# Reviewing a minibinder against a PadR-like regulator

The chemical problem at this site was how to cover a largely nonpolar surface with a small protein. The target, a PadR-like family transcriptional regulator from Paracoccaceae, presented helices bearing aliphatic and aromatic side chains, interspersed with histidines, beside a loop with backbone available for hydrogen bonding.

Target sequence: MNPEMLKGHLDTIVLSVIDTGAGYGYAIIKEISRRSQNMLDLPGGTIYPTLHRLENNGLIASSWEQAPSGRKRRIYALTDAGKTQLRERCDHWKTFVAAIDLLLFEPVKSKI

Starting binder, 63 residues: MSKEEKIKYYKELLRNIKDMMDFLKEQDKKGYMNPVVARRMISILQFAFDLASKNLREVEAEN

The predicted pose of the binder on its target:
Amino acid sequence: MNPEMLKGHLDTIVLSVIDTGAGYGYAIIKEISRRSQNMLDLPGGTIYPTLHRLENNGLIASSWEQAPSGRKRRIYALTDAGKTQLRERCDHWKTFVAAIDLLLFEPVKSKI
Amino acid sequence: MSKEEKIKYYKELLRNIKDMMDFLKEQDKKGYMNPVVARRMISILQFAFDLASKNLREVEAEN
Repeated sequence: MNPEMLKGHLDTIVLSVIDTGAGYGYAIIKEISRRSQNMLDLPGGTIYPTLHRLENNGLIASSWEQAPSGRKRRIYALTDAGKTQLRERCDHWKTFVAAIDLLLFEPVKSKI
Repeated sequence: MSKEEKIKYYKELLRNIKDMMDFLKEQDKKGYMNPVVARRMISILQFAFDLASKNLREVEAEN
């Protein structure tokens, strides 16, 4: 198993969630569970290293804010590069799914 | 598509299918994913992998 390949799929999920407004670690974890209807439940031990990697690669940027508890927390947003990368990864996913569908199912023939 | 383009297409598709299966297996192993869903998805992807593999072999055998 190649751990770096697994990181690519995690990266895409996290970028998508940040793009829709979940900007801090706990909110990101909760949104992944919500979107997947609790079928994918990723812990902080997975999410926080992914955030660090995405920031180091320039795909997200952070700032600090004060949480309701009074402690500081980091808030993330996509950079322009992050938005571009997310779009490209989503387009690649659509192409991949279309290829799988062609293998598994006979396409409905479209007539004009 | 040329023979070379078809070969590149199927090789890339096989790699992407394997990458997704490996991702699902890892999430299942760690307990992060519903195991019934993970196993169903892996089974479908394995079937797609086998079909794409067959198609690649057929393209490689073209005269």

Every structure and outcome described here was computed, and none was measured. Each design made one substitution in the reference, meaning the best binder up to that point.

## The binder's loop and first helix

The binder bearing Y32H was predicted to engage the target about as tightly as the reference. Y32, in the binder's loop, formed a backbone-to-backbone hydrogen bond with target D41 and rested against target L42 and P43. Histidine preserved all of this, suggesting that either ring could serve, although binder Q27 lost contact with target L40. Tyrosine was retained.

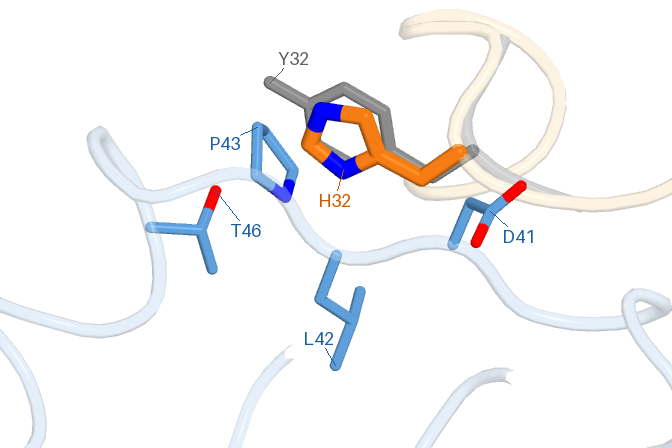
Y32H beside target D41, L42, P43 and T46, with the old side chain in gray, the new one in orange and target residues in blue. In every panel, a dashed line is a polar contact in that particular model; the text goes by what most predictions agree on, which may be fewer bonds.

For the binder carrying D19N, the modelled association was strongly disfavored. D19, on the binder's first helix, only grazed target H9, yet exchanging its carboxylate for a neutral amide left the binder without a reliable placement. So faint a contact did not explain so large a loss.

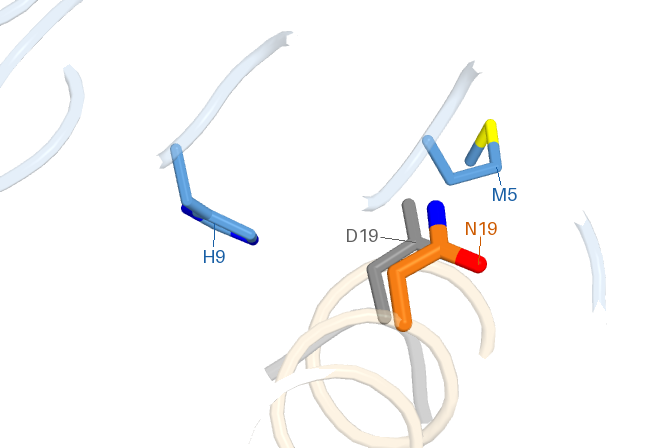
D19N overlaid on the reference pose, with target M5 and H9.

Swapping in D22E left an about equally good binder in the prediction. This first-helix aspartate had no consistent target partner, and the longer glutamate just reached target M1 and L6. That was apparently too little to matter, and D22 stayed.

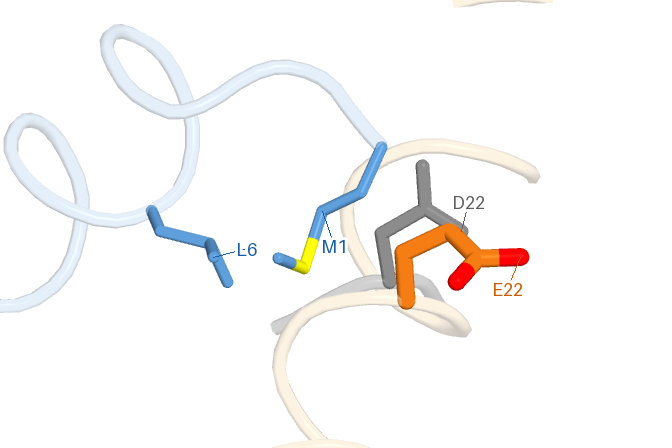
D22E with target M1 and L6.

D19I seemed to leave predicted affinity intact. Isoleucine traded the glancing contact with target H9 for packing against target M5. A negative charge was therefore dispensable here, perhaps because nonpolar contact compensated for it. The reference was unchanged.

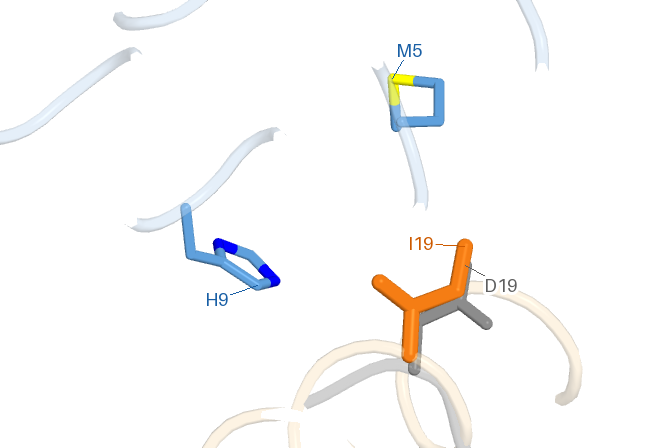
D19I with target M5 and H9.

## Opposite target L104 and H9

Once A48I was made, the computed interaction was undermined. A48, on the binder's second helix, sat against target L104, whereas the isoleucine design had no dependable bound arrangement. A branched side chain may have been too bulky for a space that suited a methyl group.

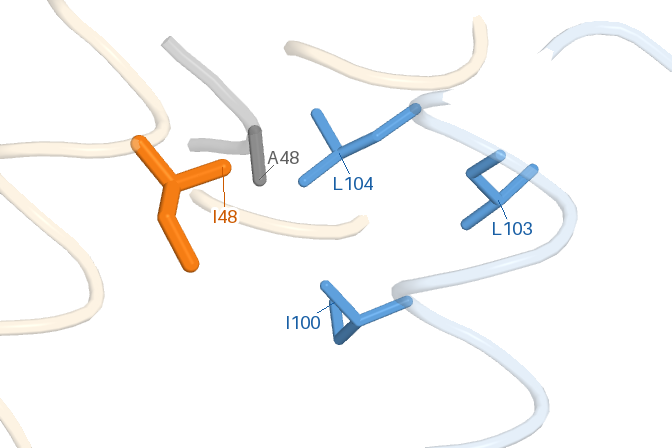
A48I with target I100, L103 and L104.

With D19S, predicted binding suffered. Serine replaced the aspartate that brushed target H9, and the binder's position became uncertain. Like asparagine, it offered neither aspartate's charge nor isoleucine's nonpolar surface, a possible explanation that the contacts could not confirm.

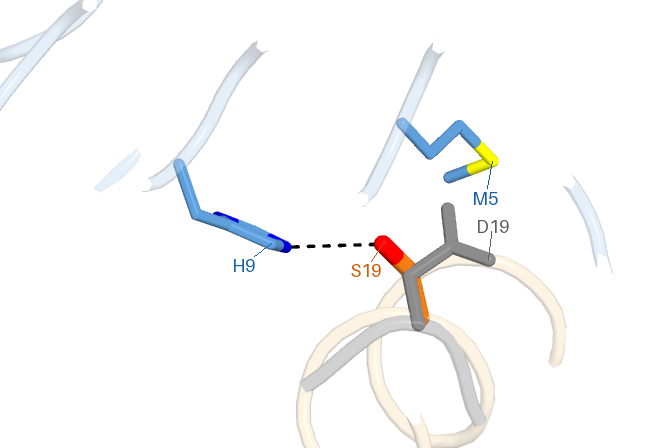
D19S with target M5 and H9.

The binder bearing F23L was expected to hold the target less tightly than the reference. On the first helix, F23 lay against target H9 and L10, and leucine yielded no trustworthy complex. Leucine is also hydrophobic, so the breadth or flatness of the ring probably mattered.

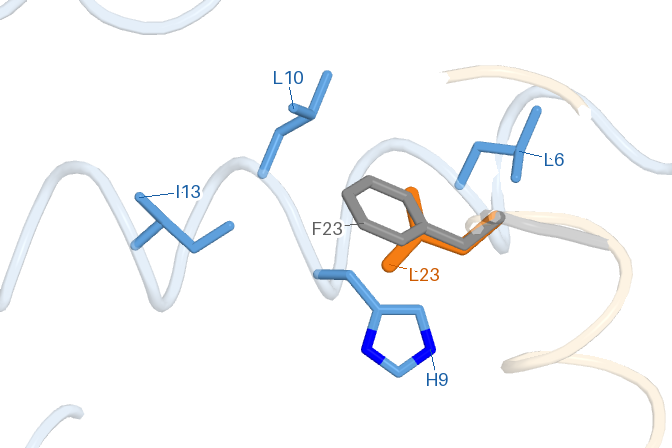
F23L overlaid on the reference pose, with target L6, H9, L10 and I13.

## Along the face of the first helix

For the binder carrying M20F, association was strongly favored in the prediction, and this design became the reference. Methionine had packed against target H9 and W93. Phenylalanine kept both partners and added target F96, plausibly because a rigid ring filled this aromatic cluster better than a flexible chain.

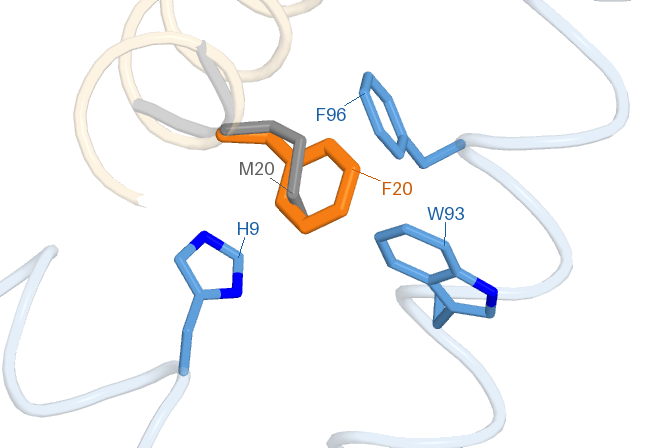
M20F with target H9, W93 and F96.

Swapping in Y9I gave a weaker predicted binder than the new reference. Binder Y9 had lightly touched target A99, while the shorter isoleucine made no lasting contact with the target. Lost reach may have contributed, though the original contact was too slight to make that a firm explanation.

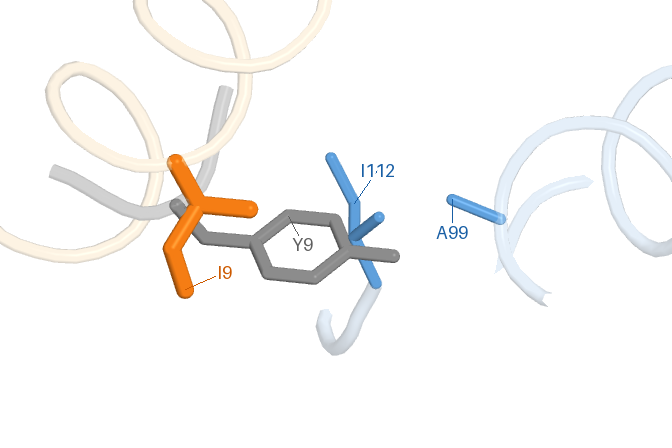
Y9I with target A99 and I112.

D19N, now made alongside F20, seemed to diminish predicted affinity sharply. In this reference D19 lay against target M5, and with asparagine the binder again could not be placed with confidence. Better packing at the neighboring position did not rescue the amide.

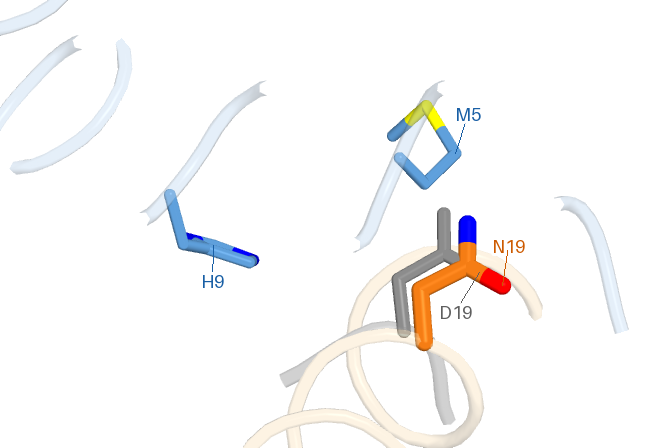
D19N overlaid on the reference pose, near target M5 and H9.

Once E12W was made, the modelled interaction was strengthened, and the reference thereafter carried both W12 and F20. Glutamate had only skimmed target H92. Tryptophan hydrogen-bonded to that histidine and spread across target H92, T95, F96 and A99, while binder E26 gained contact with target L6. The indole likely suited this partly polar patch by combining a broad face with a hydrogen-bond donor.

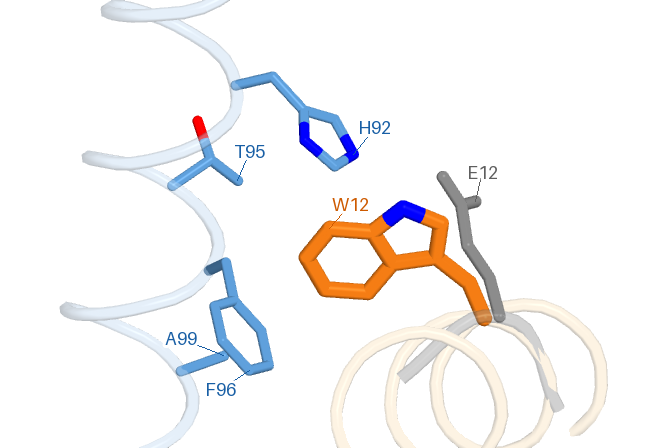
E12W with target H92, T95, F96 and A99.

With L13F, computed binding suffered badly. Binder L13 rested on target F96 and A99, and phenylalanine additionally reached target I100 and L103. However, binder W12 lost target A99, and binder F20 lost target F96. The larger ring apparently gained its contacts by displacing valuable neighbors.

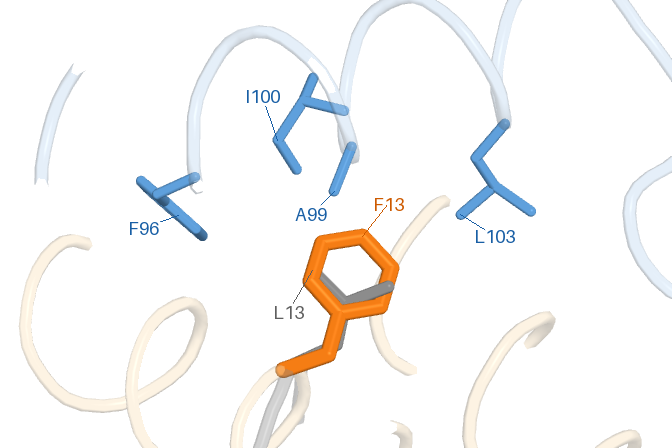
L13F with target F96, A99, I100 and L103.

The binder bearing F20Y was predicted to engage the target far less tightly than the reference. Of target H9, W93 and F96, tyrosine retained only W93, and binder W12 also parted from target A99. A pocket that accepted methionine and favored phenylalanine probably lacked the room or the polar partner for an added hydroxyl.

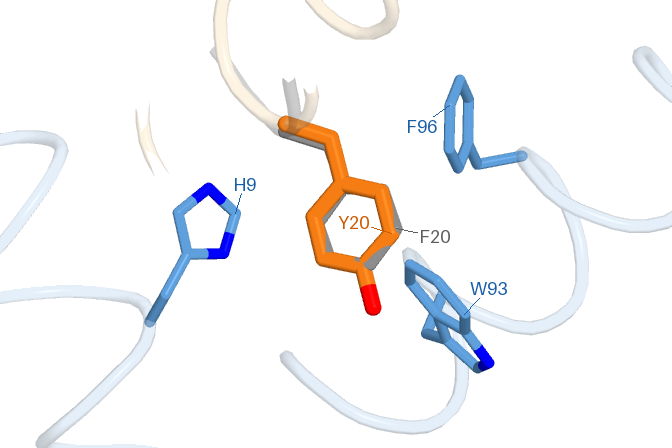
F20Y with target H9, W93 and F96.

## Around the target's loop

For the binder carrying Y32P, the computed association was heavily disfavored. Tyrosine's backbone bond to target D41 and its packing against target L42 and P43 gave way to an unreliable model of the complex. Proline lacks both a backbone NH and an aromatic ring, and it restricts loop shape. Any of these could explain why it fared worse than histidine had.

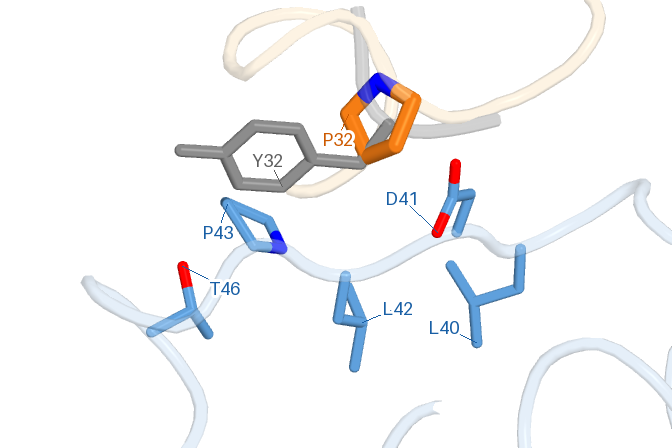
Y32P with target L40, D41, L42, P43 and T46.

Swapping in Q27L produced a stronger predicted binder, which became the reference. Both residues at this first-helix position packed against target L40, but leucine presumably matched that nonpolar partner better than an amide did. Binder E26 also gained contact with target M1, and binder Y32 formed a hydrogen bond to target T46, so some of the benefit may have been indirect.

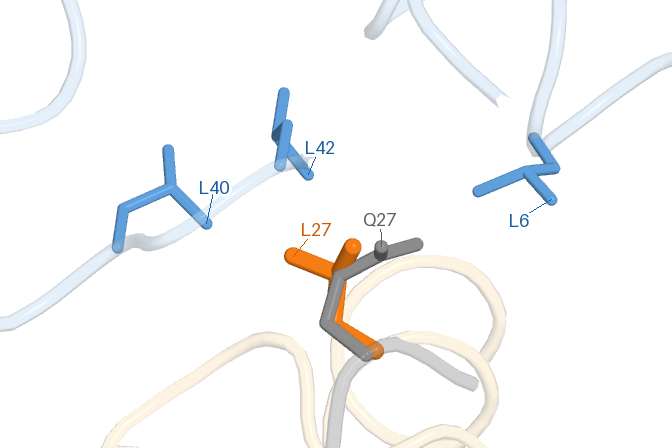
Q27L with target L6, L40 and L42.

## The binder's second helix

L51Y seemed to diminish modelled affinity and was not kept. Tyrosine lay against target L103 just as leucine had, while binder E26 lost its contact with target M1. The larger ring found no new partner and may have shifted the binder as a whole.

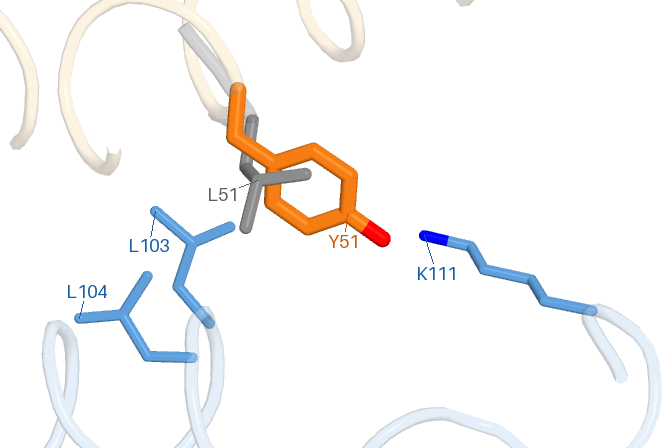
L51Y with target L103, L104 and K111.

## The interface as a whole

The best design combined E12W, M20F and Q27L. It was predicted to bind far better than the start, with a confidently modelled interface.

Final sequence: MSKEEKIKYYKWLLRNIKDFMDFLKELDKKGYMNPVVARRMISILQFAFDLASKNLREVEAEN

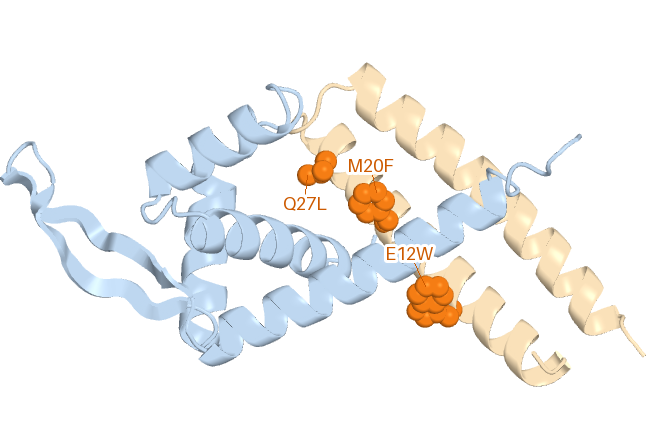
The whole final complex, with the target in pale blue, the binder in pale orange and side chains that differ from the start as orange spheres.

The predictions favored a closely fitted, mostly hydrophobic face on the binder's first helix. They preferred tryptophan at 12 over target H92 and F96, leucine at 13 beside it, phenylalanine at 20 among target H9, W93 and F96, phenylalanine at 23 near target H9, and leucine at 27 against target L40. In the binder's loop, they accepted tyrosine or histidine at 32, both of which kept the backbone bond to target D41. Binder N16, I17, M33, N34, V37 and F47 also contacted the target but were never varied, so their preferences remained open.

The predictions disfavored the bulkier residues tried at binder positions 13, 48 and 51, a hydroxyl on the ring at 20, proline at 32, and aliphatic replacements for the rings at 9 and 23. At 19 they accepted aspartate or isoleucine but penalized asparagine and serine. Overall, they favored larger side chains where these added contacts while leaving the packing of their neighbors intact.